The target is the C-terminal domain-containing protein of the large ribosomal subunit protein bL12 family, from Pentapetalae, perhaps only one domain of it: MGLKTAGPGSISSGPVQSAAQGGEVAVSKAEKTAFDVKLEKFDAGAKIKIIKEVRSFTELGLKEAKDLVEKAPCVVKNGVTKEEGEGIIEKLKHLGATVVLE

The starting design is a 79-residue minibinder: SSIVDEIADKLLDVTYNPSYLDVIDDIVDVVKRVLKSGPKNPKEIIKRRVRDIFRKHGVKDEQFKKNVDEIIDEVLDRN

Co-folded model of the target and the binder:
Amino acid sequence: MGLKTAGPGSISSGPVQSAAQGGEVAVSKAEKTAFDVKLEKFDAGAKIKIIKEVRSFTELGLKEAKDLVEKAPCVVKNGVTKEEGEGIIEKLKHLGATVVLE
Amino acid sequence: SSIVDEIADKLLDVTYNPSYLDVIDDIVDVVKRVLKSGPKNPKEIIKRRVRDIFRKHGVKDEQFKKNVDEIIDEVLDRN
């Protein structure tokens, strides 16, 4: 009775942590997939427009969005993709906010 | 969606003075509460309470008050 190897040559190509990294391993191996939009500060004259923009991407009521913006510096939306977060950052910066994606 | 959200956004669009944010907050809260209760004539009730809000906050800006009144009419008449 011979070997019953019906072994598919299928090699699992699952996510591979590079083992070829040298002795100065960069911590860039981890890909961050979720980000937080942090509102640091804003021009006082822009407050109303920033509240309106925050309502659009959080779907908060007016009181909640007002209270959130007034708490700055704070996270205004968590768990966004890089693409979504960058869109939010661009809009808020255009309105006169200082924002970061963390 | 909602009538309340539309009124809030339109009021923010006509507000040039950040000190009116508390006025708008009170107005939006009144709209929300009145519409939730489902009275026969919600627009008349809302407009009466909005005048009380203006008095409470000492709002003297007649153009702002007119803009608020027009927004309430526009949105409630459409719905």

The site is mostly helical, with the target's hydrophobic I48, I51 and L62 set among the basic K47, K49, K52, R55, K63 and K66. The binder faces it with its first two helices and the loop between them. All structures and changes in binding described here come from computation, not measurement. Each trial mutates the best design so far, called the parent sequence.

## Trial 1: V4A and Y16E

By the model's reckoning, the V4A, Y16E variant is a stronger binder than the starting design, and it becomes the parent sequence. Position 4 has no steady target contact in either form. In the binder's loop, Y16 grazes the target's I48, and E16 grazes G45 and I48. The binder's A8 now packs against L62, while its P18 leaves I48. Extra negative charge may suit this basic surface, but the contacts offer no clear explanation.

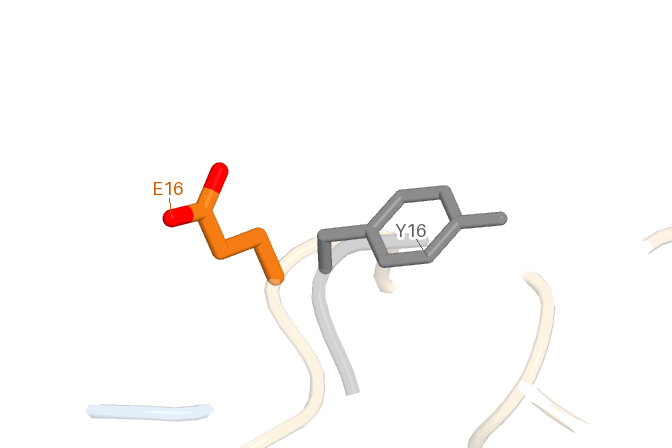
Y16E, with the old side chain in gray and the new in orange; target residues, blue in the close-ups, are too distant to appear here. Dashes in these pictures mark polar contacts in a single prediction; the description keeps to bonds found in a majority of the models.

## Trial 2: D9L, L12F, D13E and L21I

Carrying D9L, L12F, D13E and L21I, the binder is predicted to bind far worse than the parent sequence. No reliable pose emerges. In the parent, D9 and D13 form salt bridges to the target's R55 and K52, while L12 and L21 cover its hydrophobic patch. Losing an acid and reshaping both leucines may together spoil the fit.

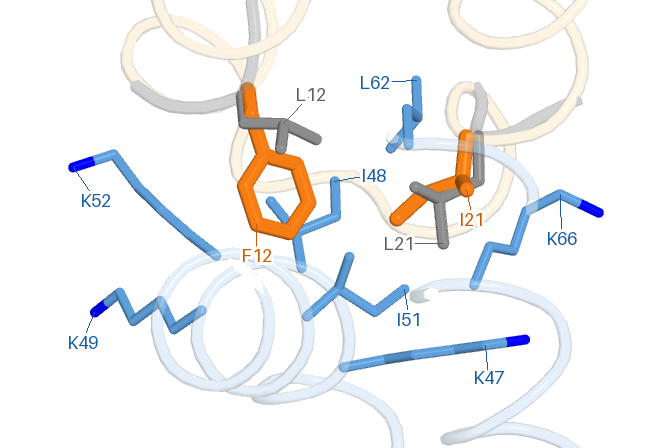
L12F and L21I, overlaid on the parent's pose beside the target's I48, I51, K52 and L62.

## Trial 3: I24M

The expectation is that I24M strengthens binding, and it is carried forward. In helix 2, I24 rests against the target's L62, whereas M24 only brushes I48 and L62. The binder's T15 leaves I48, and its E16 gains packing and a salt bridge with K49. The benefit may therefore be indirect, with flexible methionine letting the loop settle nearer that lysine.

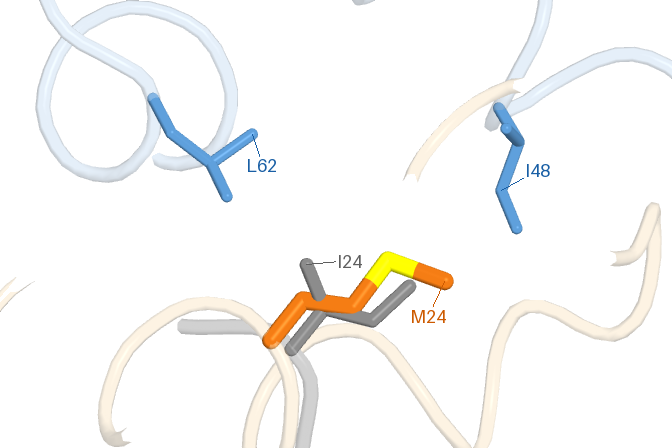
I24M with the target's I48 and L62.

## Trial 4: A8P, P18Q, L21F and D22M

Under A8P, P18Q, L21F and D22M, predicted affinity falls steeply. Q18 gains a hydrogen bond to the backbone of the target's A44, and F21 still covers I48 and I51. However, P8 trades L62 for R55, M22 loses the salt bridge to K66, and the binder's D25 lets go of K63 and K66. Proline may also distort helix 1.

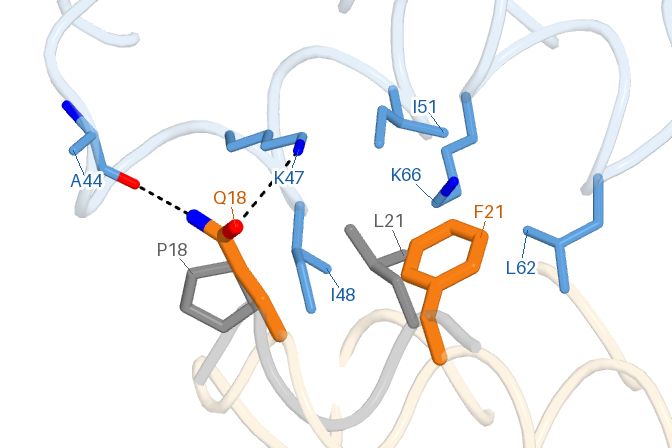
L21F and P18Q near the target's A44, K47, I48, I51, L62 and K66.

## Trial 5: L12N and P18D

In silico, the affinity of the L12N, P18D variant declines sharply relative to the parent sequence. The complex cannot be placed with confidence. The parent's L12 lies against the target's I48, K52 and L62, whereas P18 meets only K47. Asparagine, short and polar, probably covers that greasy surface poorly.

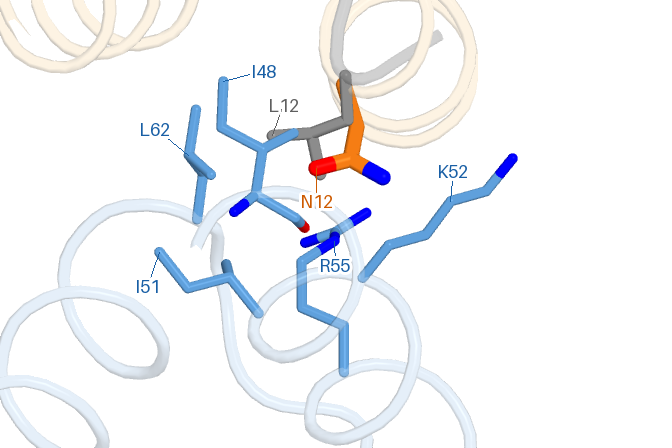
L12N, overlaid on the parent's pose among the target's I48, K52 and L62.

## Trial 6: E16D, D25V, V30A and K60R

The E16D, D25V, V30A, K60R form is predicted to grip the target more tightly, and becomes the new parent sequence. D16 keeps the salt bridge to the target's K49. D25 had packed against K63 and K66, pairing with the latter; V25 instead packs against L62 and K63. Extending hydrophobic cover over L62 may outweigh the lost ion pair, although no mutation is isolated. The binder's positions 30 and 60 make no lasting target contact before or after.

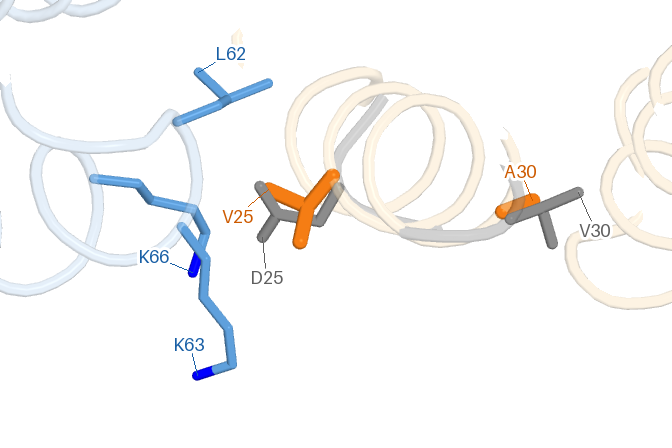
D25V and V30A, with the target's L62, K63 and K66.

## Trial 7: A8G, L12I, D16N and D29E

The model rates the A8G, L12I, D16N, D29E variant a weaker binder than the parent sequence. I12 keeps leucine's partners, but G8 scarcely reaches the target's L62, the binder's V28 leaves it, and N16 touches K49 without a salt bridge. E29 packs against K63 but sits near the like-charged E64 of the target. These costs apparently exceed the gain of a salt bridge from the binder's K32 to E64.

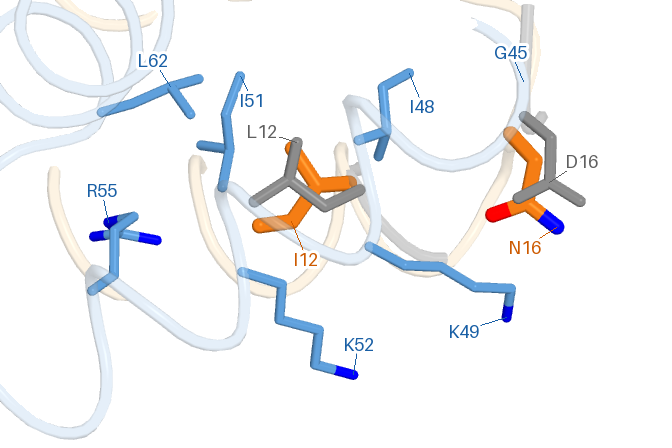
L12I and D16N near the target's I48, K49, K52 and L62.

## Trial 8: D5Q, L12I, L21N and V25P

With D5Q, L12I, L21N and V25P, the binder is expected to bind much worse than the parent sequence. The model finds no convincing pose. Plausibly, polar N21 is a poor substitute for leucine against the target's I48 and I51, and P25 disrupts helix 2. Q5 also lacks the charge that paired with R55.

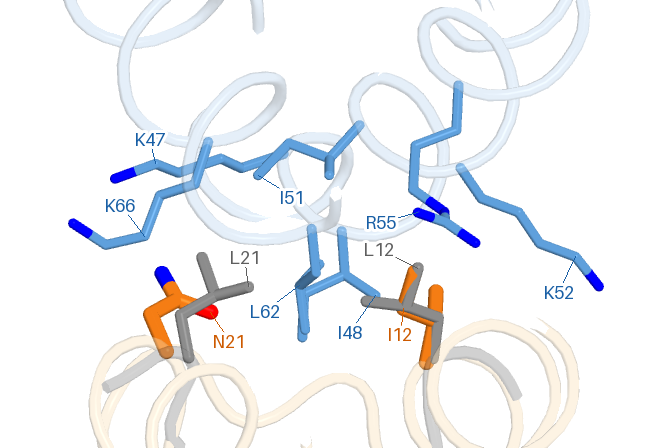
L12I and L21N, overlaid on the parent's pose near the target's I48, I51, K52 and L62.

## Trial 9: D5Y and L21I

The prediction is that D5Y and L21I leave binding about unchanged, so the parent sequence stays. Y5 gives up the salt bridge to the target's R55 but packs against that residue and adds a hydrogen bond to its backbone. I21 keeps I51 and K66 while losing K47 and I48. Either both changes are mild or they offset each other.

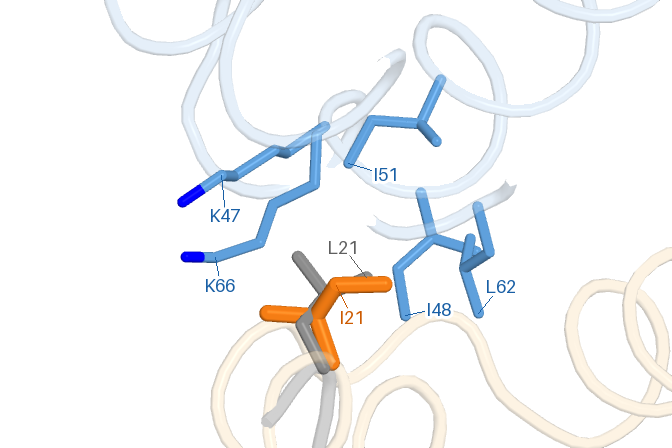
L21I with the target's K47, I48, I51 and K66.

## Trial 10: D5R, L12E, D22Q and M24L

Under D5R, L12E, D22Q and M24L, computed affinity hardly moves, and none is kept. E12 retains leucine's packing against the target's I48, K52 and L62 and adds a salt bridge to R55. Its methylene groups seem to supply cover while its carboxylate reaches the charged rim. R5 lies near the like-charged R55 but hydrogen-bonds to the backbone of R55 and L60. Q22 loses the K66 salt bridge, and L24 merely grazes L62.

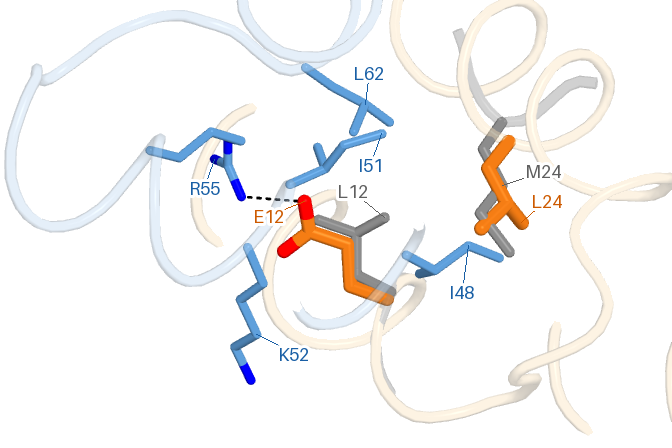
L12E and M24L near the target's I48, K52, R55 and L62.

## Trial 11: D9V and D13R

In silico, the D9V, D13R variant falls far below the parent sequence in affinity. The helix 1 salt bridges from D9 to the target's R55 and from D13 to K52 both give way to glancing contacts, and the binder's V28 leaves L62. Removing these acids and bringing arginine to a basic surface is the likely cause.

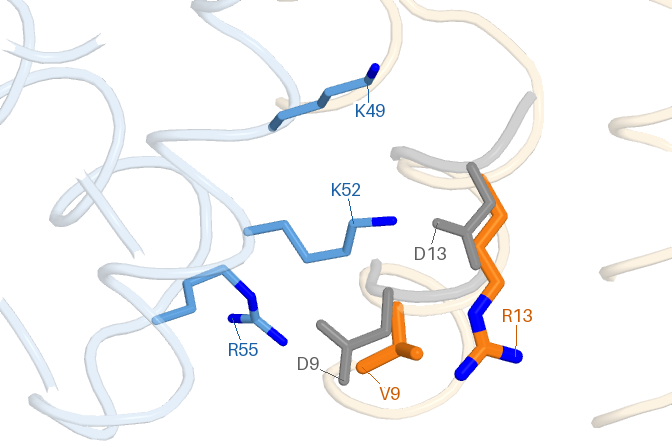
D9V and D13R facing the target's K49, K52 and R55.

## Trial 12: D22S

The D22S form is modelled to grip the target about as tightly as the parent sequence, which is retained. S22 loses the salt bridge to the target's K66 and finds no steady replacement. That pair evidently contributes little, perhaps because water competes for it.

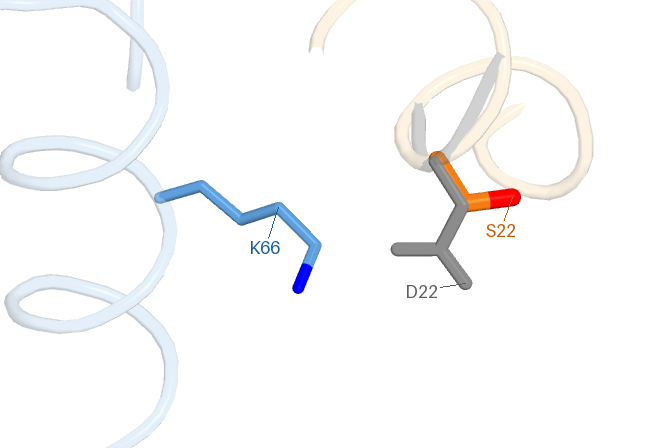
D22S and the target's K66.

## Trial 13: D5Y and P18D

By the model's estimate, the D5Y, P18D variant is roughly as good a binder as the parent sequence, and is not adopted. Y5 again replaces a salt bridge with packing and hydrogen bonding at the target's R55, and also reaches E59. D18 rests against K47, as proline did. This tolerance points to L12N as the main liability in trial 5.

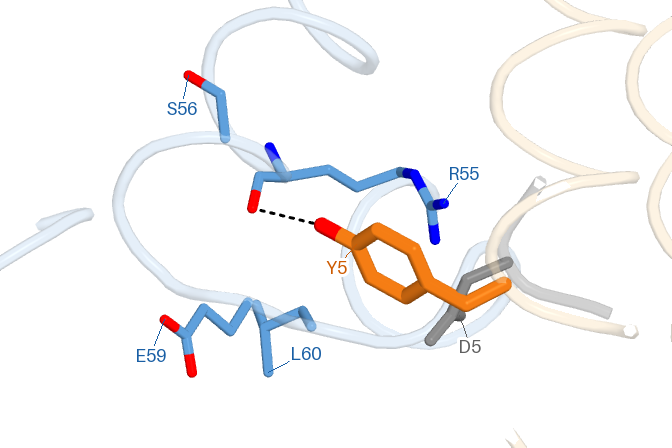
D5Y beside the target's R55, S56, E59 and L60.

## Trial 14: A8I, D9H, L12K and D16K

Carrying A8I, D9H, L12K and D16K, the binder is predicted to bind far more weakly than the parent sequence. No dependable pose is found. The acids that paired with the target's R55 and K49 are gone, and the new lysines would face a positive surface, so repulsion is probable. I8 may also crowd L62.

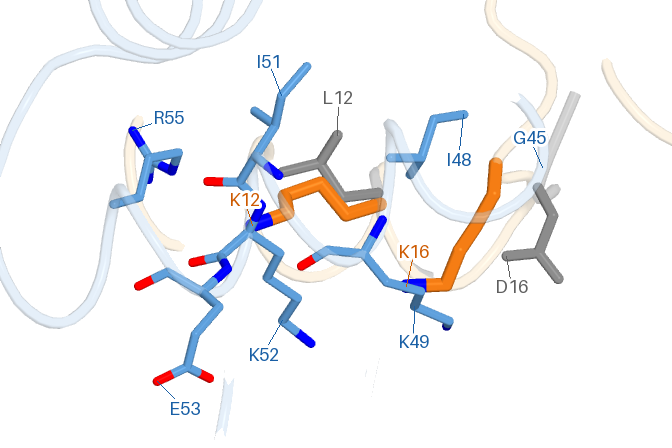
L12K and D16K, overlaid on the parent's pose near the target's I48, K49, K52 and R55.

## Trial 15: D16E and E44L

D16E and E44L are expected to leave binding much as it is, so the parent sequence stands. E16 keeps the salt bridge to the target's K49 and adds packing against it. The binder's position 44, in helix 3, stays out of steady contact. Either acid appears to serve at position 16.

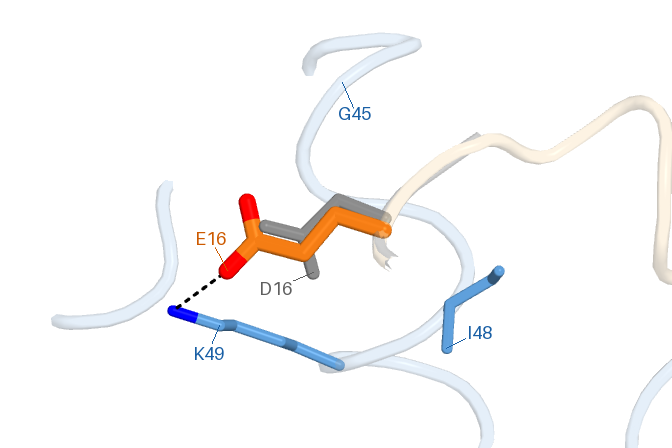
D16E with the target's G45, I48 and K49.

## Trial 16: L12I, D13N, D16F and D29A

Under L12I, D13N, D16F and D29A, modelled affinity drops a long way. I12 loses the target's I48, and A29 loses a slight touch on K63. N13 hydrogen-bonds to K52 and F16 packs against K49, but neither can form a salt bridge. The binder's D5 also loses its ion pair with R55, and V28 leaves L62. Neutral contacts seem unable to replace so much charge pairing.

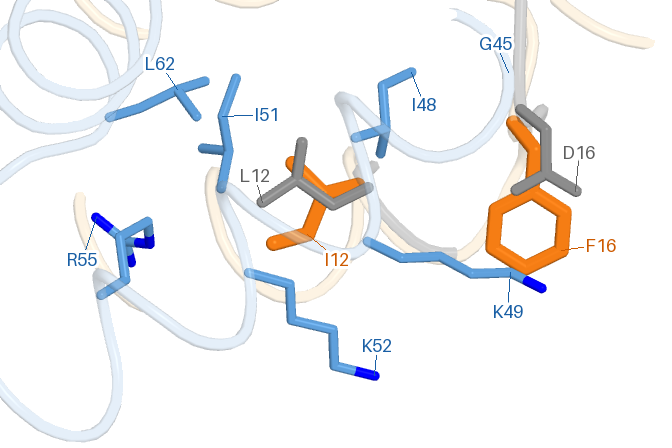
L12I and D16F near the target's I48, K49, K52 and L62.

## Trial 17: D5S, A8Y, L21M and V28I

In silico, the affinity of the D5S, A8Y, L21M, V28I variant declines greatly relative to the parent sequence. No pose is trustworthy. The parent's A8 and V28 both lie against the target's L62, so larger residues, especially tyrosine, may crowd it. The effects of removing the acid at 5 and replacing L21 cannot be separated from this.

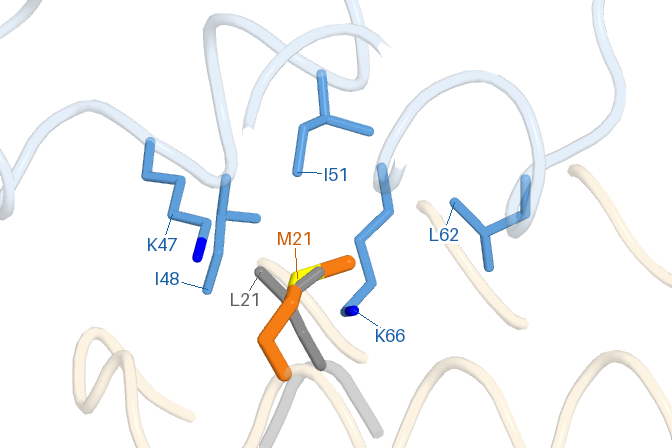
L21M with the target's K47, I48, I51, L62 and K66.

## The final design and what the target favors

The best design is that of trial 6, which differs from the start by V4A, Y16D, I24M, D25V, V30A and K60R: SSIADEIADKLLDVTDNPSYLDVMVDIVDAVKRVLKSGPKNPKEIIKRRVRDIFRKHGVRDEQFKKNVDEIIDEVLDRN

Its interface is modelled with confidence, and its predicted binding is far stronger than that of the starting design.

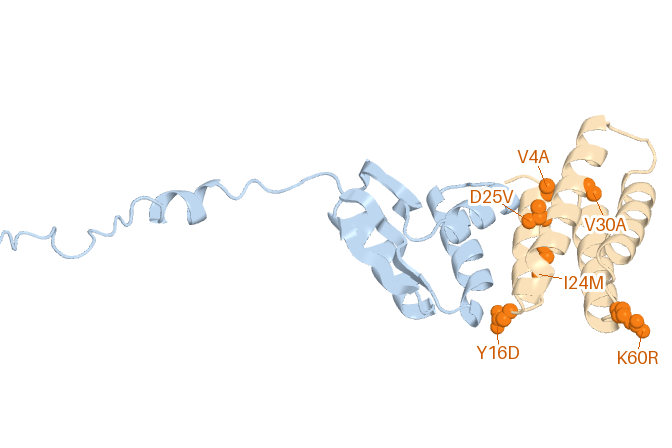
The final complex, with the target in pale blue, the binder in pale orange and side chains that differ from the start as orange spheres.

The predictions favor a hydrophobic center bordered by acids. The binder's L12 and L21 cover the target's I48, with L21 also on I51, while A8, L12, V25 and V28 gather around L62. Methionine is preferred to isoleucine at position 24. Glutamate at 12 and isoleucine at 21 are tolerated in the combinations tried. Around this center, the predictions favor aspartate at 9 and 13, facing R55 and K52, and either acid at 16, facing K49. Positions 5, 18 and 22 are more forgiving.

The changes to avoid are loss of the acids at 9, 13 or 16, positive charge at 12, 13 or 16, short polar residues at 12 or 21, proline within the contacting helices, and bulk at position 8. Most were tried only alongside other mutations, so their individual predicted costs remain inferences.